Scientist: The target is ribonuclease VapC from Euryarchaeota: MYILDTSVLLSGFVPDNFEEYITVEEVLHEMKRKSYNVKMLKVYTPSRKSIEKIEKYIRTSGDSLSITDKKILALALDFDGTILTEDYDIQNVAKALGIKFRSIITEGIKEVYKWKKICKGCKREYPVDYKGRCEICGSDVIVVRDRA

The starting minibinder is: MSKAQLKLALFILNNVKYILDNPDDSEVQRKTVFNYLKQKGFDDVYKLVEAGGKGDEELFEEIKEIILKVA

Where do they meet?

Colleague: The binder's first helix lies against the target's Asp16, Phe18, Ser35, Tyr36, Val38 and Met40. Its second covers target residues Leu10 to Gly12, Val14 and Lys34 to Tyr36, and its third touches the target's Trp115. All structures and outcomes here are a model's predictions, plausible but not measured.

Scientist: Take Q5K with L8Q. The binder's Gln5 has no steady contact, and its Leu8 rests on the target's Asp16 and Phe18. Would this candidate outcompete the start?

Colleague: Plausibly yes, so both mutations stay. The pose shifts, and Gln8 meets the target's Val14 and hydrogen-bonds to its Pro15 backbone, while Lys5 stays free. An amide may suit this loop's exposed backbone, though neither mutation is isolated.

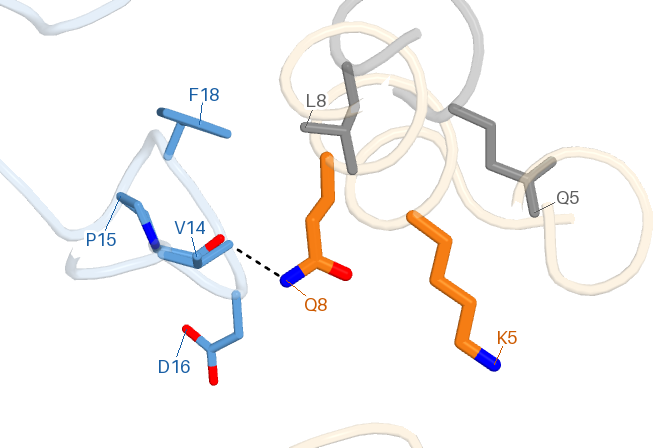
L8Q and Q5K near target Val14, Pro15, Asp16 and Phe18, with old side chains gray, new ones orange and target residues blue. Throughout, dashed lines are the polar contacts of just the one model drawn; the description keeps to bonds found in a majority of the models.

Scientist: R30L, T32I and K54I: good idea or bad? Of these binder residues, only Thr32 holds the target, hydrogen-bonding to its Tyr36.

Colleague: Bad idea; predicted binding drops. Ile32 lies against the target's Gly12 and Tyr36 in a shifted pose, and the other two make no lasting contact. Losing threonine's hydroxyl may be the cost.

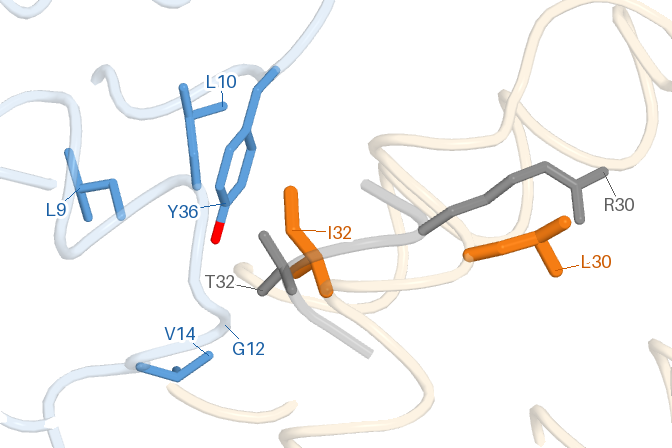
T32I and R30L with target Leu9, Leu10, Gly12, Val14 and Tyr36.

Scientist: Predict the outcome of K7R with F11L. The binder's Lys7 pairs with target Glu19, and its Phe11 nestles among target Phe18, Tyr36, Val38 and Met40.

Colleague: Complex formation is predicted to be strongly disfavoured, with no reliable pose. Arginine keeps the charge, so I suspect leucine underfills that hydrophobic patch.

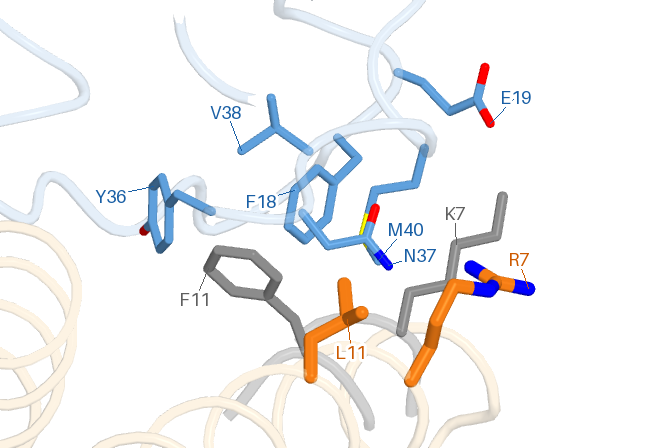
F11L and K7R, laid onto the earlier pose, with target Phe18, Glu19, Tyr36, Asn37, Val38 and Met40.

Scientist: How do K7E, D24N and K47D change binding? The binder's Lys7 has that Glu19 salt bridge, its Asp24 is free, and its Lys47 touches target Ile109 and Tyr113.

Colleague: They boost predicted binding and join the best design so far. The pose shifts, and Asp47 forms salt bridges with the target's Arg145 and Arg147, which probably favour an acid nearby. Glu7 grazes target Phe18, Asn24 brushes the region around target Asp140, and the binder's Lys3 takes over Glu19.

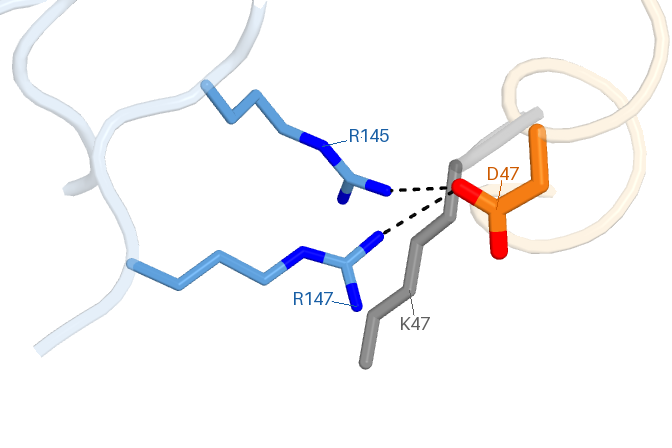
K47D beside target Arg145 and Arg147, with the old binder laid onto the new pose.

Scientist: Is K31Q, N35K and D47A a gain-of-binding candidate? The binder's Lys31 lies on target Trp115, its Asn35 hydrogen-bonds to the target backbone at Ser11 and Gly12, and its Asp47 holds the arginines.

Colleague: No, it is expected to lose heavily, and no dependable pose emerges. Giving up backbone bonds and salt bridges together could explain that.

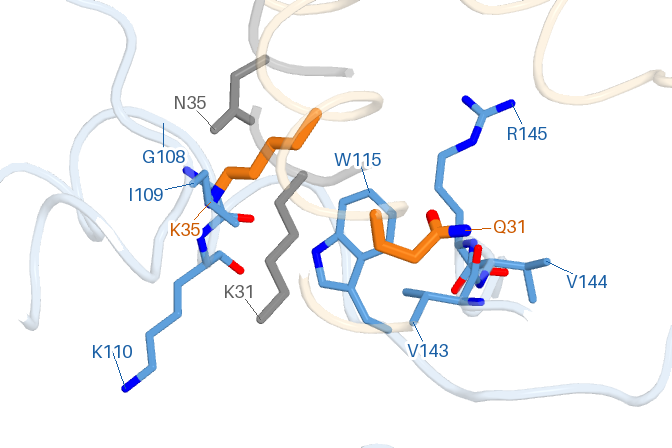
N35K and K31Q, laid onto the earlier pose, with target Gly108 to Lys110, Trp115 and Val143 to Arg145.

Scientist: Would R30L, D43E and G53E outcompete the best design so far? The binder's Arg30 now rests on target Ile142 and Val143, while its Asp43 and Gly53 only graze target Arg145 and Lys120, respectively.

Colleague: No, plausibly they would lose. Leu30 meets target Trp115 and Val143, Glu43 still grazes Arg145, and Glu53 is free. The binder's Ala51 and Gly52 lose their backbone bonds to Lys120, which may contribute.

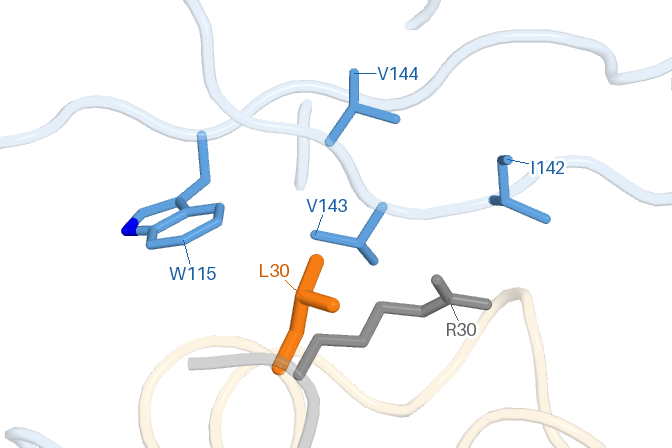
R30L with target Trp115, Ile142, Val143 and Val144.

Scientist: Are A4K, R30F and K31I a good idea? The binder's Ala4 touches target Asn17, its Arg30 Ile142 and Val143, and its Lys31 Trp115.

Colleague: A very bad one, by prediction. Lys4 and Ile31 keep those partners, and Phe30 sits on target Trp115 and Val143. Some contacts elsewhere come and go, but they don't explain so large a drop.

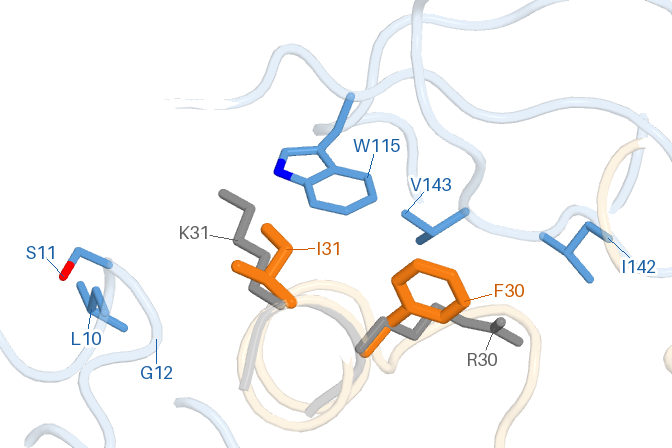
R30F and K31I with target Leu10 to Gly12, Trp115, Ile142 and Val143.

Scientist: What do you predict for F11V, Y18T and E50Y? The binder's Phe11 fills the hydrophobic patch, its Tyr18 leans on target Ser35, and its Glu50 on target Val144.

Colleague: The complex is predicted to be strongly disfavoured, with no settled placement. Valine is probably too small for the patch, though the other mutations may also hurt.

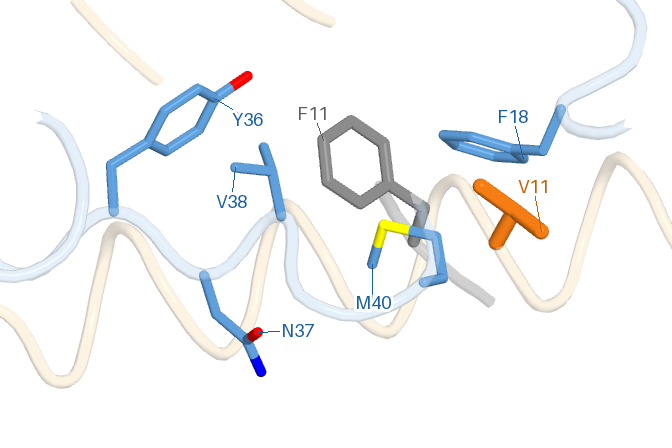
F11V, laid onto the earlier pose, with target Phe18, Tyr36, Asn37, Val38 and Met40.

Scientist: Briefly, what do N24L, Y36M and K38Y do? The binder's Asn24 skims the target around Asp140, its own Tyr36 covers target Val14, and its Lys38 lies along target Tyr113.

Colleague: They sharply erode predicted binding. The model cannot place this candidate confidently, so whether the lost ring, charge or amide matters most is unclear.

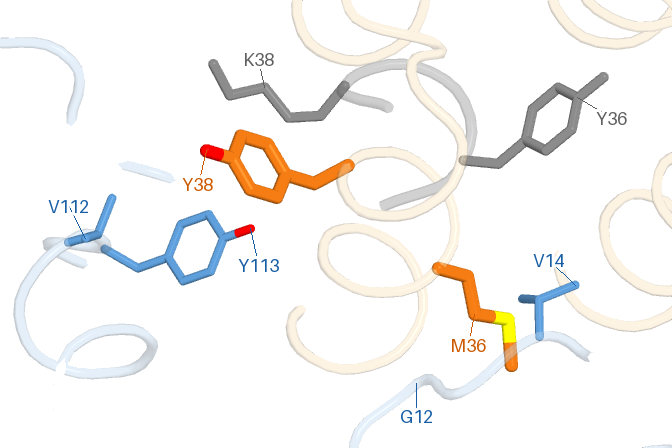
K38Y and Y36M with target Gly12, Val14, Val112 and Tyr113.

Scientist: Does R30L with T32I alone gain binding? The binder's Arg30 touches target Ile142 and Val143, and its Thr32 bonds to target Tyr36.

Colleague: No, it loses predicted binding. Leu30 keeps only Val143, and Ile32 touches target Gly12 and Tyr36 without the hydrogen bond. As with the earlier T32I candidate, the binder's Val28 leaves target Leu10 and Tyr36, so isoleucine may disturb its neighbour's fit.

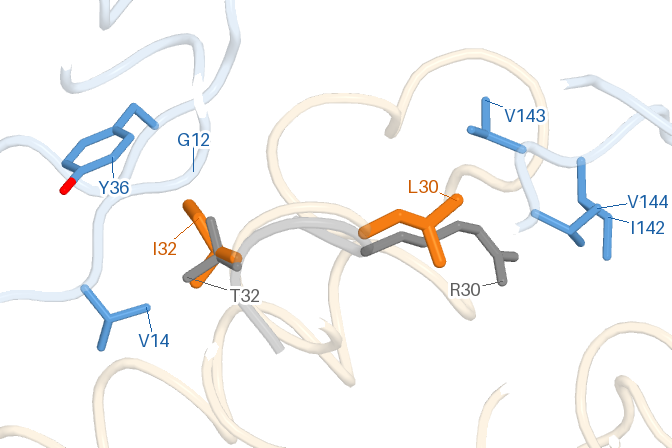
T32I and R30L with target Gly12, Val14, Tyr36 and Ile142 to Val144.

Scientist: Would E27L with K54I outcompete the best design so far? The binder's Glu27 rests on target Val143, and its Lys54 is free.

Colleague: Plausibly not; they look evenly matched, so neither mutation is kept. Leu27 adds target Val128, and Ile54 stays free. Losses elsewhere, including the backbone bonds to target Lys120, may offset the extra packing.

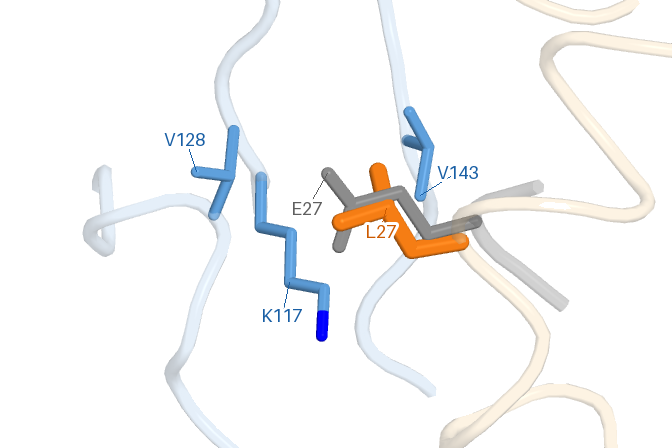
E27L with target Lys117, Val128 and Val143.

Scientist: Good or bad: Q8M, V28W and Y36F? The binder's Gln8 bonds to target Pro15, its Val28 fits against target Leu10 and Tyr36, and its own Tyr36 covers target Val14.

Colleague: Bad; predicted binding collapses, leaving no trustworthy pose. Tryptophan may overcrowd valine's space, and methionine cannot replace glutamine's hydrogen bond.

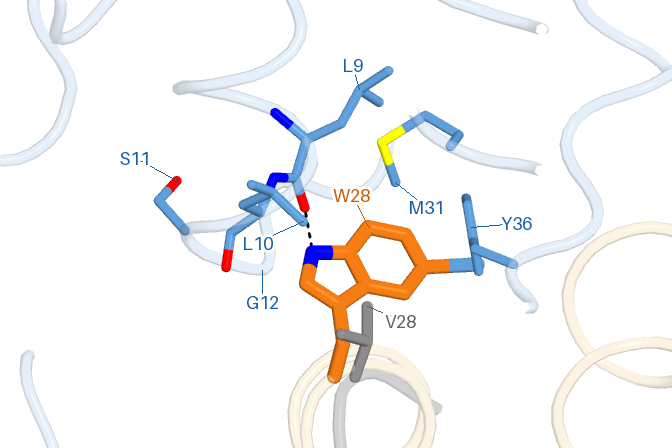
V28W with target Leu9 to Gly12, Met31 and Tyr36.

Scientist: Predict R30L with Y46F. The binder's Arg30 lies on target Ile142 and Val143, and its Tyr46 lightly touches target Trp115, Val143 and Arg145.

Colleague: Complex formation is predicted to be disfavoured. Leu30 retains Val143, Phe46 loses touch, and the bonds to target Lys120 go. Every candidate replacing Arg30 has fared worse, which suggests arginine suits this position, although it never changes alone.

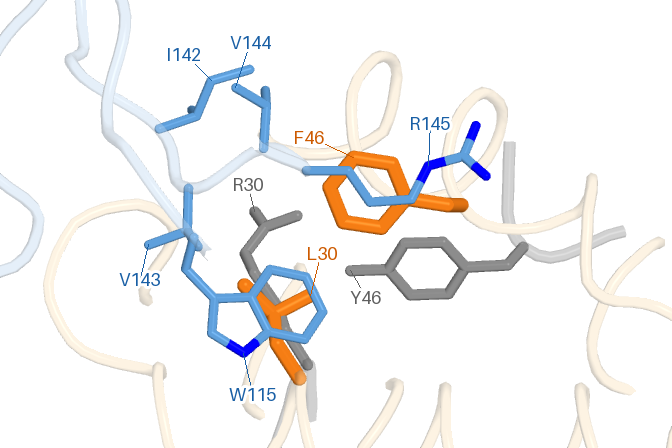
R30L and Y46F with target Trp115 and Ile142 to Arg145.

Scientist: How do Q29I and E50D affect binding? The binder's Gln29 bonds to the target's Ser35 backbone and touches its Tyr36, while the binder's Glu50 meets target Val144.

Colleague: They erode it severely in the prediction, and the pose becomes uncertain. Isoleucine's side chain cannot hydrogen-bond, and the shorter aspartate may not reach Val144.

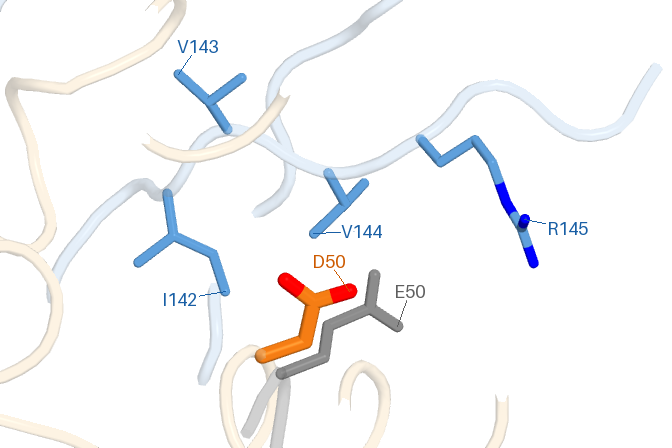
E50D with target Ile142 to Arg145.

Scientist: Should L10E, N35E and D47K count as a gain? The binder's Leu10 has no steady partner, its Asn35 bonds to target Ser11 and Gly12, and its Asp47 pairs with the target's arginines.

Colleague: No, a large loss is expected. The binder docks differently, with Glu35 only brushing those residues and Glu10 and Lys47 free. Glutamate lacks asparagine's hydrogen-bond donor, and the arginines probably repel lysine.

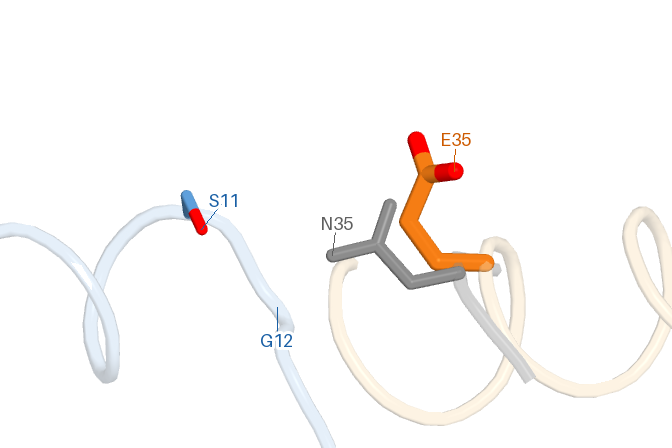
N35E near target Ser11 and Gly12, with the old binder laid onto the new pose.

Scientist: Would F11L with D47Q win out? The binder's Phe11 occupies the patch around target Phe18, and its Asp47 holds target Arg145 and Arg147.

Colleague: No, plausibly it would lose by a wide margin, with no convincing pose. A smaller anchor and a lost charge are both likely causes, consistent with the earlier candidates.

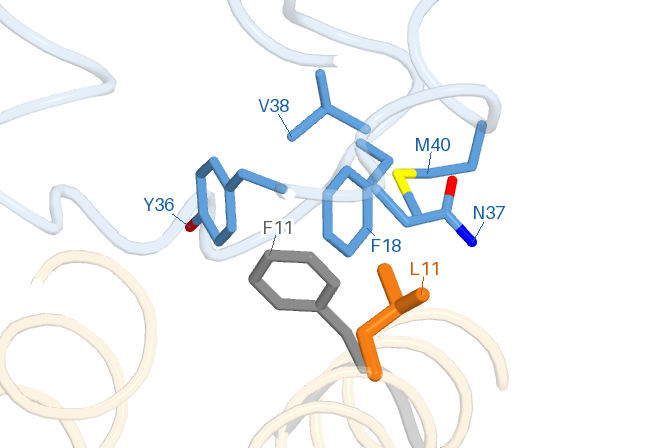
F11L, laid onto the earlier pose, with target Phe18, Tyr36, Asn37, Val38 and Met40.

Scientist: F42R with D43E: good idea or bad? The binder's Phe42 has no steady target contact, and its Asp43 just reaches target Arg145.

Colleague: Good idea; predicted affinity rises, and both are kept. Arg42 stays free and Glu43 still only grazes Arg145, so their own contacts don't explain it. Elsewhere, the binder's Asn15, Gln29 and Lys31 pick up target Tyr36, Lys34 and Ser11, respectively, perhaps through a subtle adjustment in fit.

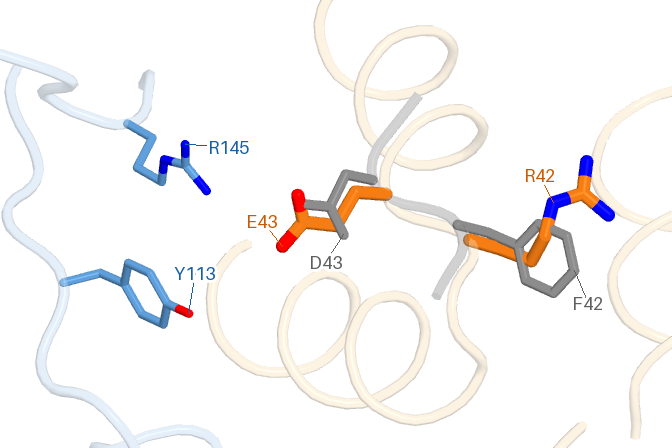
D43E and F42R with target Tyr113 and Arg145.

Scientist: What is the prediction for F11W with K38L? The binder's Phe11 sits in the hydrophobic patch, and its Lys38 now pairs with target Glu111 and hydrogen-bonds to target Tyr113.

Colleague: They are predicted to leave complex formation unaffected, so neither is adopted. Trp11 trades target Val38 for Val14 and Pro15 and bonds to the target's Asn37 backbone. Leu38 still touches Tyr113 but loses lysine's polar bonds, so gain and loss may cancel.

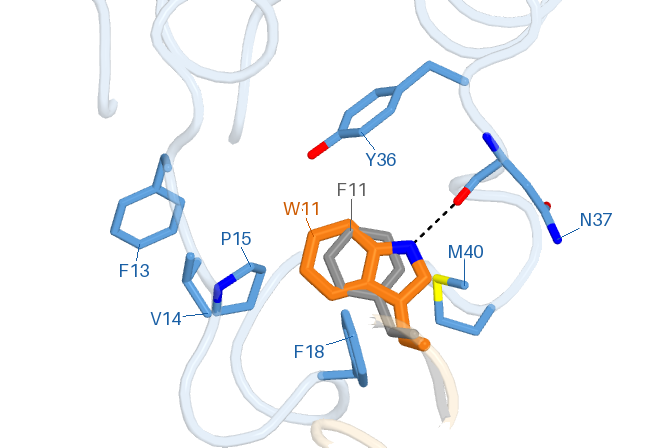
F11W with target Phe13 to Pro15, Phe18, Tyr36, Asn37 and Met40.

Scientist: Which design comes out best overall?

Colleague: The one carrying Q5K, K7E, L8Q, D24N, F42R, D43E and K47D, predicted to bind far better than the start: MSKAKLEQALFILNNVKYILDNPNDSEVQRKTVFNYLKQKGREDVYDLVEAGGKGDEELFEEIKEIILKVA

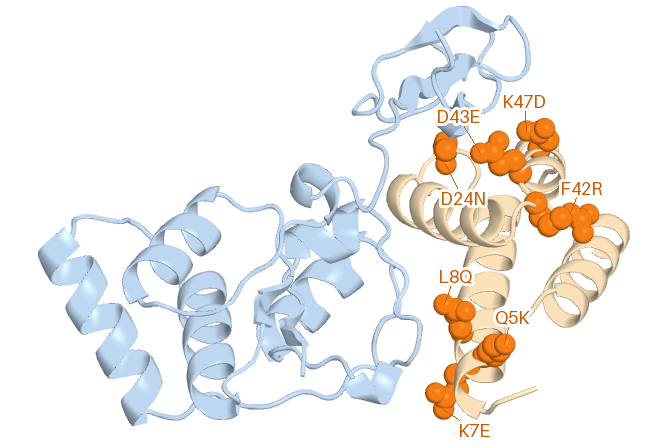
The final complex, with the target pale blue, the binder pale orange and side chains that differ from the start as orange spheres.

Scientist: So what does this target want from a binder?

Colleague: The predictions favour a large aromatic at binder position 11, against target Phe18, Tyr36, Val38 and Met40. They favour amides at binder positions 8, 29 and 35 for exposed target backbone, with compact Val28 and hydrogen-bonding Thr32 beside target Tyr36. Charges should complement the target: Asp47 for its Arg147, Lys38 for its Glu111 and Lys3 for its Glu19. The binder's Arg30, which finally bonds to the target's Val143 backbone, also looks worth keeping.

Candidates that shrink position 11, remove the acid at 47 or replace the backbone-binding amides all fare much worse in the predictions, and added hydrophobicity along the second helix brings no gain. Since mutations always come in groups, each single-position preference remains an inference.